Substitutions in an antibody Fv modelled against a Thalassomonas type III secretion system chaperone

The target was a type III secretion system chaperone from Thalassomonas, or possibly one domain of it: MMLTSSLNDLLATLCQRQGWQPITADERGYFKLRLDNIALTLFTQGDLLLMDSPVLELSKDVQQRWYQQNKVLQLMSVNPDLAQFSTYYCEQQEQLCLYNTLPSELLDIRDFEASLASFVDGIEWINNQLLN

The starting antibody Fv was: VH: QVQLQETGGGLVQPGGSMKISCVTSGFTYNDPERSWVRQSPGKGLEWVAEILYGVIEATTYYAPSVKGRFTVSRDDSQNMVYLQMNNLRAEDTGIYYCAQLKQSGIKTDYWGQGTTVTVSS VL: DIVLTQTPLTLPVSPGQRATISCRASQSLLLLGRDYLNWYQQKPGQPPKLLVHAASNLASGVPARFSGSGSGTDFTLTIHPVEPEDFATYYCQQTYGSPLTFGGGTKLEIK

A model of the two together, with the target as the first chain:
């Protein structure tokens, strides 16, 4: 069974509403969406739809890297709008990343758009707190 | 303080190739995006290429006018961004800026001083 | 490609006056409650400098006499009062779609 079909339909609807060229999956089943410098990767695993994005490339300086990691954890703990999101460290890319998981079979276009908006807003808020 | 510095411009004949470089320094954070923007008197500012790190891999984007001829790449161990320009045309003449473009969350941008590429017989 | 049309191409003003620069996009730049439009200033011999991002947010260190407004397809950069150091060329830029594109520029000139 193609696990990308429901995500494909949601993205097709979004693209049609926005007047965008269609977004299609690559050979790995990943859909890529670019908004400003936010590189969103969307895909499915089992019954889940995942939204995934880097938040911050970590500094090469050890003290600054520790500061960055610690501050992101603090920000996630104090903002209830981020409670549904998770972070992880991608060692290969030296990035902190943010992701969200959604049950794909219950998702309509309105829920999808709302989740996408919340995710983008969360990334922008974290970046604003870290860099300003 | 953040600095970007372009090198490698000059004169090249049509059909030729050139590689220009950008070294970055002074960042207290790393932004996943680096762009090349060029400017000529007849065209104003034109975004040329970008390398943008996603979760899995870096993704490159190109303006239609250069796609297939230009390649952007990045060497993080040396804080370098490169633009390989092949099959150059007269319309590629201009000042090439290396930039970290401001798009979200960050309250400023950073640009180099630019390097001139002249494509002429 | 998203085309950005700036008007006027040249805007003569005297210091102390108000300058109004328009940018019209060939399609809406509004997505998920945010407008993906920036404004840049460029003085001769210098790289561009960000003034406004997301249509209305001033970049760091930009004086309050600059403001951005508008949404969707129609955007405005306003300078009031115009100071002598503000005579430069101004560009709008969209970050909504690939390729990224700039407007043709508006040259603010002393009247």
């Amino acid at each position: 069974m193609m696990l990308t079909s429901s995500l494909n339909d949601l993205l097709a609807t979004l693209c049609q509403r926005q007047g965008w060229q269609p977004i299609t999956a690559d050979e790995r089943g990943y859909f890529k969406l670019r908004l400003d410098n936010i590189a969103l990767t969307l895909f499915t695993q089992g019954d889940l739809l995942l939204m995934d994005s880097p938040v911050l490339e970590l500094s090469k300086d050890v003290q600054q890297r520790w500061y960055q990691q610690n501050k992101v954890l603090q920000l996630m703990s104090v903002n209830p709008d981020l409670a549904q999101f998770s972070t992880y460290y991608c060692e290969q890319q030296e990035q902190l990343c943010l992701y969200n998981t959604l049950p794909s079979e219950l998702l309509d276009i309105r829920d999808f758009e709302a989740s996408l908006a919340s995710f983008v807003d969360g990334i922008e808020w974290i970046n604003n707190q870290l860099l300003n | 303080q953040v600095q970007l510095q372009e090198t490698g411009g000059g004169l090249v004949q049509p059909g030729g190739s050139m590689k220009i470089s950008c070294v970055t320094s002074g960042f207290t954070y790393n932004d996943p995006e680096r762009s090349w923007v060029r400017q000529s008197p007849g065209k104003g500012l034109e975004w040329v290429a970008e390398i943008l790190y996603g979760v899995i891999e870096a993704t490159t984007y190109y303006a239609p006018s250069v796609k297939g001829r230009f390649t952007v790449s990045r060497d993080d161990s040396q804080n370098m961004v490169y633009l390989q320009m092949n099959n150059l045309r007269a319309e590629d003449t201009g000042i090439y800026y290396c930039a970290q473009l401001k798009q979200s969350g960050i309250k400023t941008d950073y640009w180099g001083q630019g390097t001139t590429v002249t494509v002429s017989s | 490609d998203i085309v950005l049309t700036q008007t006027p191409l040249t805007l003569p003003v005297s210091p102390g006056q108000r300058a109004t620069i328009s940018c019209r996009a060939s399609q809406s730049l509004l997505l998920l409650g945010r407008d993906y439009l920036n404004w840049y200033q460029q003085k001769p011999g210098q790289p561009p400098k960000l003034l406004v991002h997301a249509a209305s947010n001033l970049a760091s260190g930009v004086p309050a006499r600059f403001s951005g407004s508008g949404s969707g397809t129609d955007f405005t950069l306003t300078i009031h009062p115009v100071e002598p150091e503000d005579f430069a060329t101004y560009y709008c830029q969209q970050t909504y779609g690939s390729p990224l594109t700039f407007g043709g520029g508006t040259k603010l000139e002393i009247k």

The site spanned the target's strands around Lys32, Arg34 and Pro54, loops bearing Trp20, Arg28, Asp36 and Asn37, and helical residues including Gln18, Leu116 and Glu124. Numbering is sequential along each chain, and antibody residues are marked VH or VL, whereas unmarked residues belong to the target. All structures and outcomes were computed rather than measured. Each mutant was built from and compared with the incumbent, the best design up to that point.

1. VH S104Y, in CDR-H3, was predicted to impair binding. The serine had hydrogen-bonded to Asn37 and rested against Ile38 and Glu124. The mutant could not be placed with confidence, so it was unclear why the much larger tyrosine fared worse in this background.

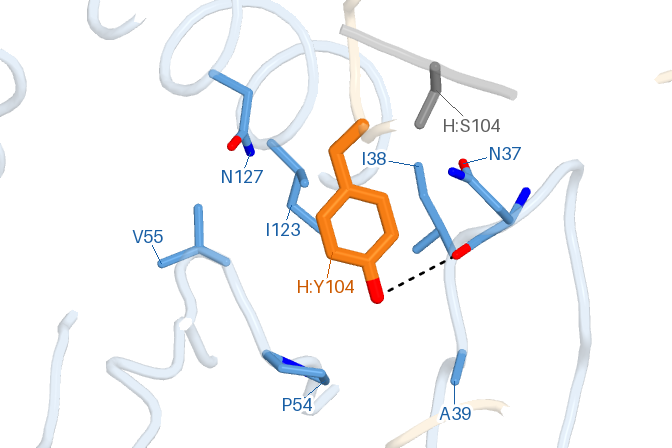
VH S104Y near target Asn37, Ile38 and Pro54, with the old side chain in gray, the new in orange and target residues in blue. Here and below, any dashes link polar atoms that lie close in one sampled model; the text counts only contacts that most of the models share.

2. VL R34K, in CDR-L1, left predicted affinity essentially unchanged. The arginine had packed against Glu124 and formed a salt bridge with it. Lysine paired with both Glu124 and Asp36, while VH Glu33 gained contact with Asn37 and VH Gly105 a backbone hydrogen bond with Asn128. Either cation appeared to suit this acidic patch, and the starting design was retained.

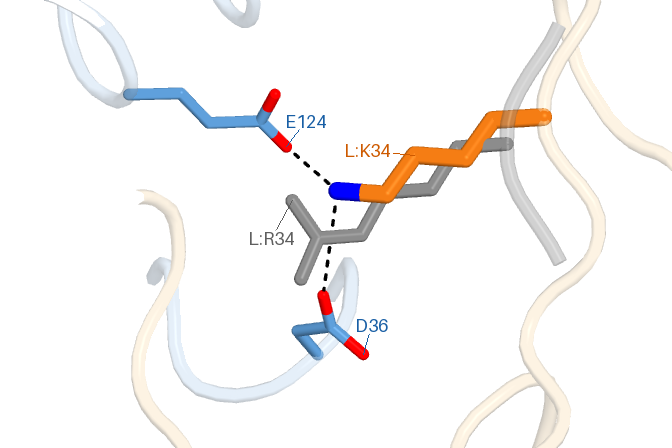
VL R34K with target Asp36 and Glu124.

3. With VH T59K, in CDR-H2, the modelled interface deteriorated. The threonine had hydrogen-bonded to Lys32. No reliable pose emerged for the mutant, but replacing a hydrogen-bond acceptor with a positive charge beside a target lysine plausibly introduced repulsion.

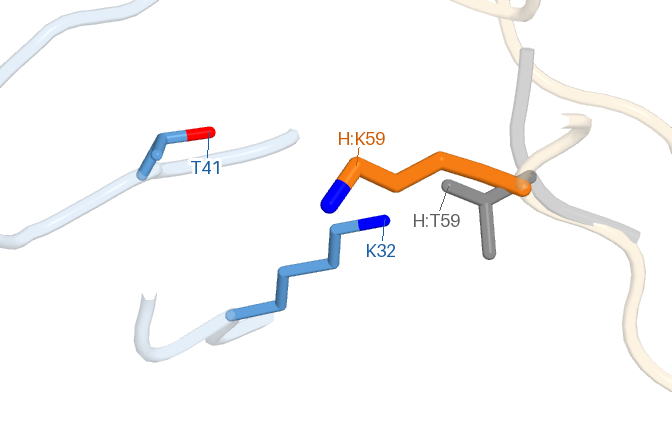
VH T59K, laid onto the earlier design's pose, with target Lys32 and Thr41.

4. VH E57T, also in CDR-H2, was disfavored by the calculation. The glutamate had formed salt bridges with both Arg28 and Lys32. The mutant's placement was uncertain, although a short, neutral threonine would be expected to forfeit both ion pairs.

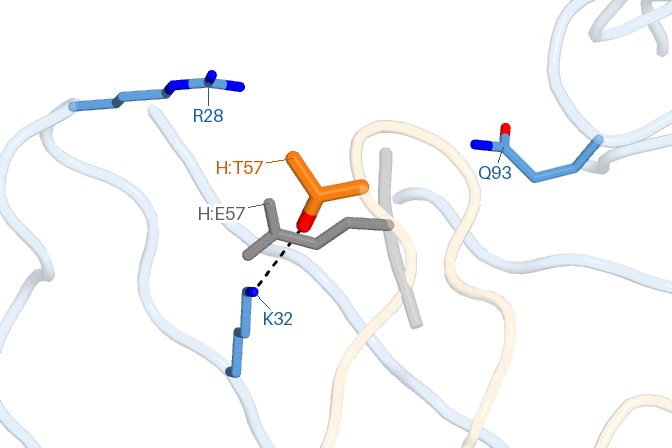
VH E57T with target Arg28, Lys32 and Gln93.

5. Predicted affinity rose sharply with VL Y96H, in CDR-L3. The tyrosine had hydrogen-bonded to Gln18 and Trp20 and lain against the latter. Histidine kept the bond to Gln18, packed against both residues, and bonded to Trp20 through its own backbone. The smaller polar ring may have let the loop settle more closely, although VL Thr95 lost its backbone bond with Asp36 and VL Leu100 its contact with Arg34. This mutant became the incumbent.

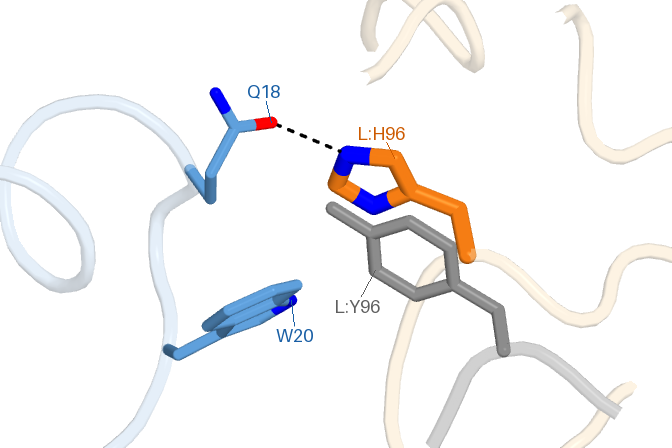
VL Y96H with target Gln18 and Trp20.

6. VH G54P, in CDR-H2, was strongly disfavored by the calculation. The glycine had only grazed Ala39, Pro54 and Gln95, and the mutant gave no dependable pose. With so little direct contact to lose, the likelier cause was conformational: proline restricts the backbone and may have displaced the neighboring VH Val55, which had packed against Asp52, Ser53, Pro54 and Cys97 in the starting design.

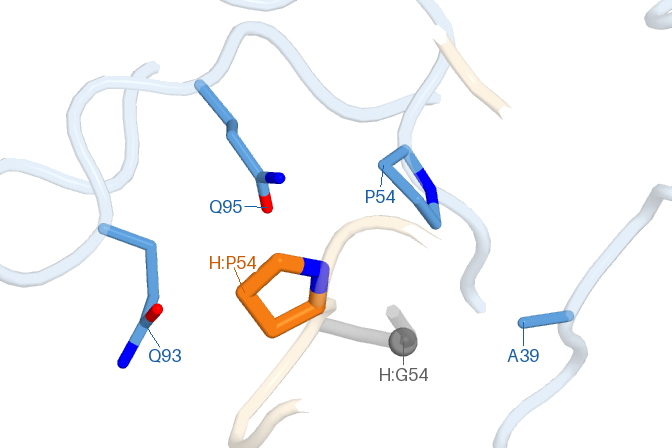
VH G54P with target Ala39, Pro54, Gln93 and Gln95.

7. Under VH E57V, predicted affinity fell steeply. In the incumbent, this CDR-H2 glutamate bridged Arg28 and Lys32 and packed against the lysine, despite lying near the like-charged Asp26. The valine mutant's binding mode was unresolved. As with threonine, the lost charge pairing probably outweighed any relief of repulsion.

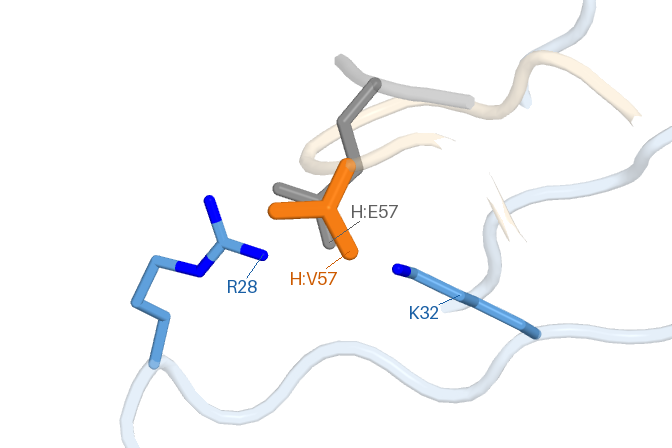
VH E57V, laid onto the earlier design's pose, with target Arg28 and Lys32.

8. The modelled interface improved greatly with VL S98D, in CDR-L3. The serine had made no consistent contact, whereas aspartate formed a salt bridge with Arg34. Elsewhere, VL His53 gained a hydrogen bond to Asp36, and VH Lys107 replaced VH Ile106 against Leu131. The benefit most likely came from giving an idle position a charge complementary to the target's arginine. The substitution was carried forward alongside VL Y96H.

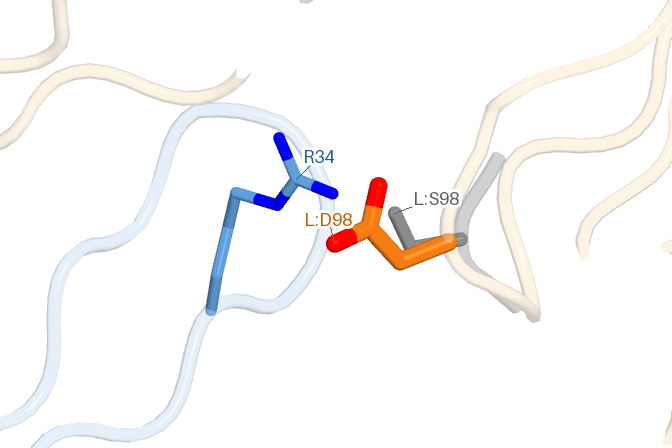
VL S98D with target Arg34.

9. VL R34K, repeated on the new incumbent, made no appreciable difference to predicted binding. Here the CDR-L1 arginine paired with Asp36 and Glu124, and lysine with Glu124 alone. VH Ser104 gained a hydrogen bond to Glu124, while VL His53 lost its bond to Asp36. The pairing with Glu124, common to both residues in both backgrounds, seemed to matter more than that with Asp36. Arginine was kept.

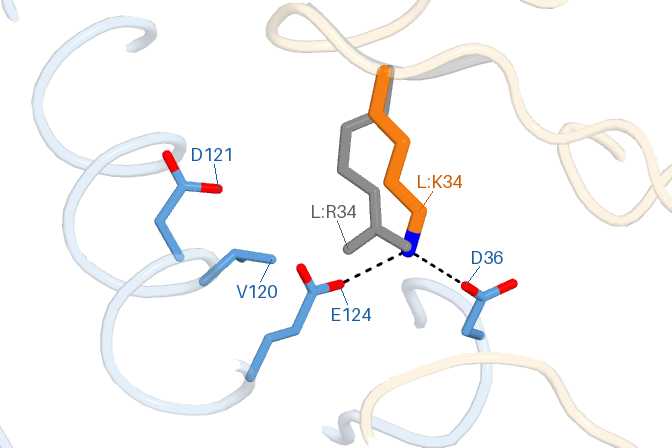
VL R34K with target Asp36, Val120, Asp121 and Glu124.

10. The calculation was indifferent to VH N30Q, in CDR-H1. Asparagine had brushed Glu57 and Lys60, and the longer glutamine made similarly faint contact with Glu57, Leu58 and Gln93, while VH Tyr53 came to rest on Gln93. Neither amide appeared to contribute much, and the incumbent stood.

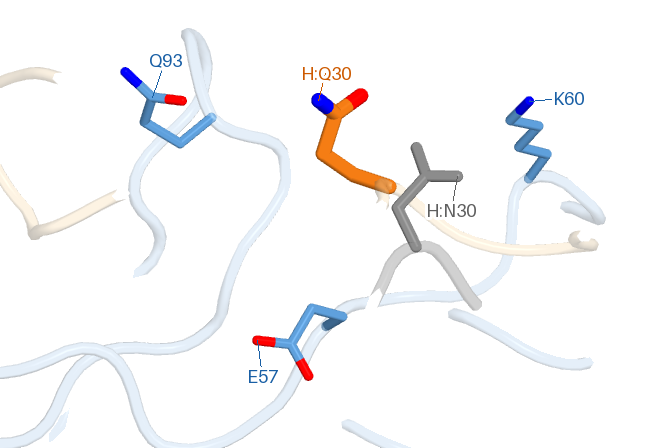
VH N30Q with target Glu57, Lys60 and Gln93.

11. VH L52P, in CDR-H2, was predicted to impair binding severely. The leucine had lain across Arg34, Asn37 and Ala39. The mutant could not be positioned reliably; proline presumably offered less surface for packing and may also have distorted the loop.

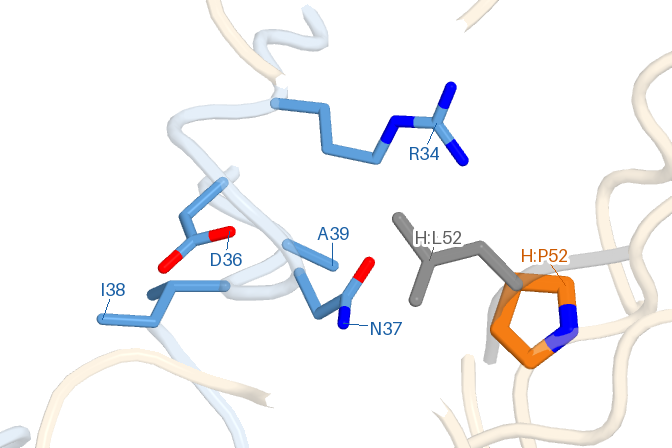
VH L52P with target Arg34, Asn37 and Ala39.

12. Predicted affinity fell with VH L52F, at the same position. Phenylalanine kept the leucine's partners and also reached Ile38. However, VH Glu57 no longer packed against Lys32, nor VH Ser104 against Glu124, and the bond from VL His53 to Asp36 disappeared. The bulkier ring may have gained local contact at the expense of the surrounding fit.

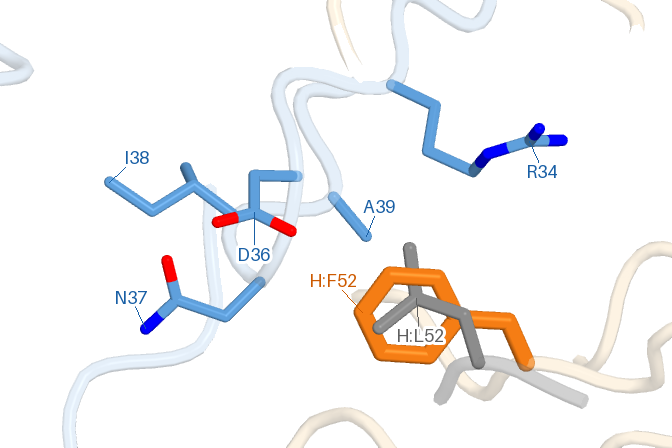
VH L52F with target Arg34, Asn37, Ile38 and Ala39.

13. With VH T28S, in CDR-H1, the modelled interface neither improved nor deteriorated. Both residues made only marginal contact with Ser59, suggesting that the threonine's methyl group did little at this edge of the site. The substitution was not adopted.

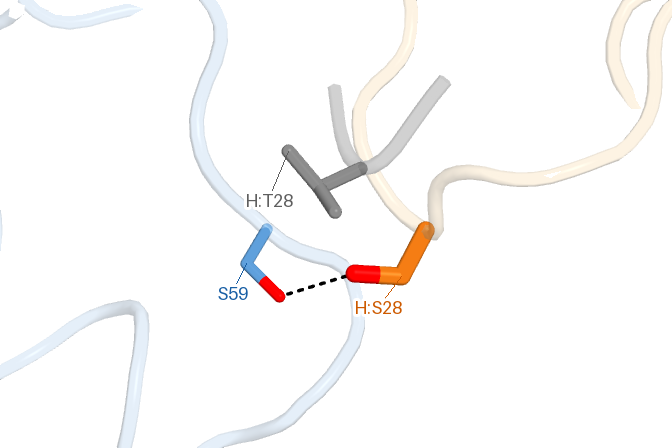
VH T28S with target Ser59.

14. VH E57N, in CDR-H2, caused a large fall in predicted affinity. Asparagine hydrogen-bonded to Lys32 but reproduced neither the glutamate's salt bridges with Arg28 and Lys32 nor its packing against the lysine. Taken with threonine and valine, this suggested that polarity could not replace a negative charge with sufficient reach.

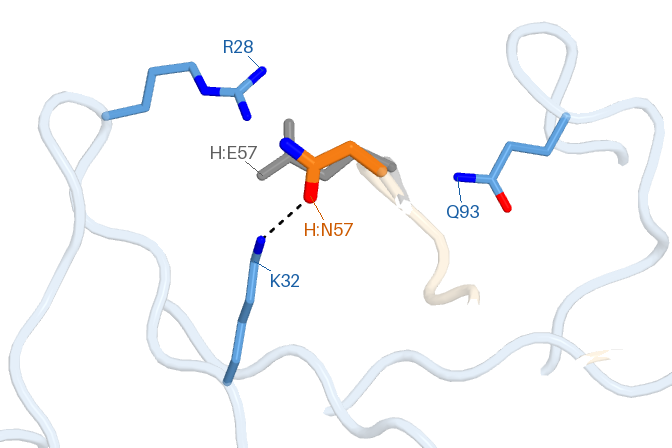
VH E57N with target Arg28, Lys32 and Gln93.

15. VH S104Y, now made on the incumbent carrying VL Y96H + S98D, was favored by the calculation. The CDR-H3 serine had hydrogen-bonded to Asn37 through its side chain and backbone and touched Glu124. Tyrosine instead packed against Ile38, Pro54, Val55, Leu56, Glu57 and Ile123, a largely hydrophobic surface suited to an aromatic ring, and its backbone bonded to Glu57. CDR-H1 also engaged, with VH Thr28 bonding to the backbone of Lys60 and VH Asn30 to those of Leu58 and Glu94. Contacts were lost between VH Leu52 and Asn37, VH Lys107 and Leu131, and VL Leu31 and Leu35. Since the same substitution had been disfavored in the starting design, the VL changes may have provided the anchoring needed for this rearrangement, though their separate roles were not tested. This mutant became the incumbent.

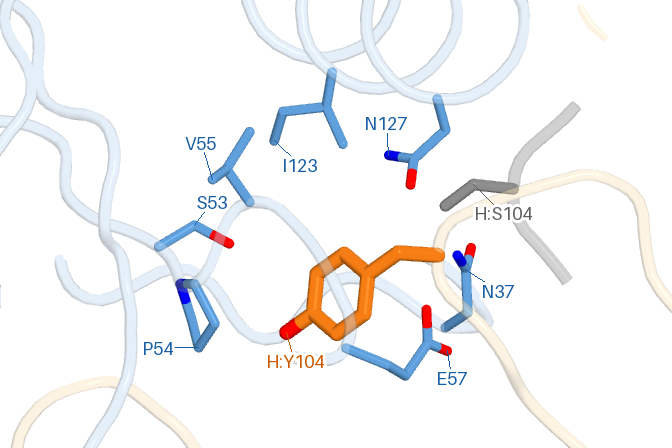
VH S104Y with target Pro54, Val55, Glu57 and Ile123.

The best design overall combined VH S104Y with VL Y96H + S98D. It had a confidently modelled interface and was predicted to bind far better than the starting Fv: VH: QVQLQETGGGLVQPGGSMKISCVTSGFTYNDPERSWVRQSPGKGLEWVAEILYGVIEATTYYAPSVKGRFTVSRDDSQNMVYLQMNNLRAEDTGIYYCAQLKQYGIKTDYWGQGTTVTVSS VL: DIVLTQTPLTLPVSPGQRATISCRASQSLLLLGRDYLNWYQQKPGQPPKLLVHAASNLASGVPARFSGSGSGTDFTLTIHPVEPEDFATYYCQQTHGDPLTFGGGTKLEIK

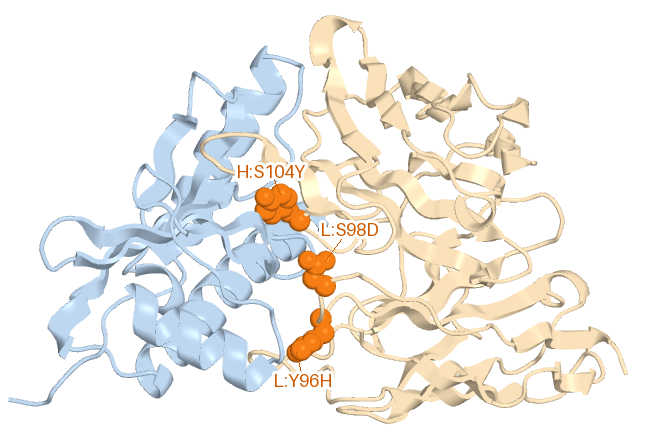
The final complex, with the target in pale blue, the binder in pale orange and side chains that differ from the start as orange spheres.

For this target, the predictions favored acidic side chains facing the basic residues: glutamate at VH 57 for Arg28 and Lys32, and aspartate at VL 98 for Arg34, which also paired with VH Glu50. Opposite Glu124, arginine and lysine served about equally at VL 34. The calculation preferred histidine to tyrosine at VL 96 against Gln18 and Trp20, and a medium-sized aliphatic leucine at VH 52 over Arg34 and Ala39. Tyrosine at VH 104 was favored on the hydrophobic patch around Ile38, Val55 and Ile123, but only with the VL substitutions present. Conservative changes at VH 28 and VH 30 offered nothing when tested. The predictions argued against neutralizing VH Glu57, placing lysine at VH 59 beside Lys32, enlarging VH Leu52 to phenylalanine, or introducing proline at VH 52 or VH 54.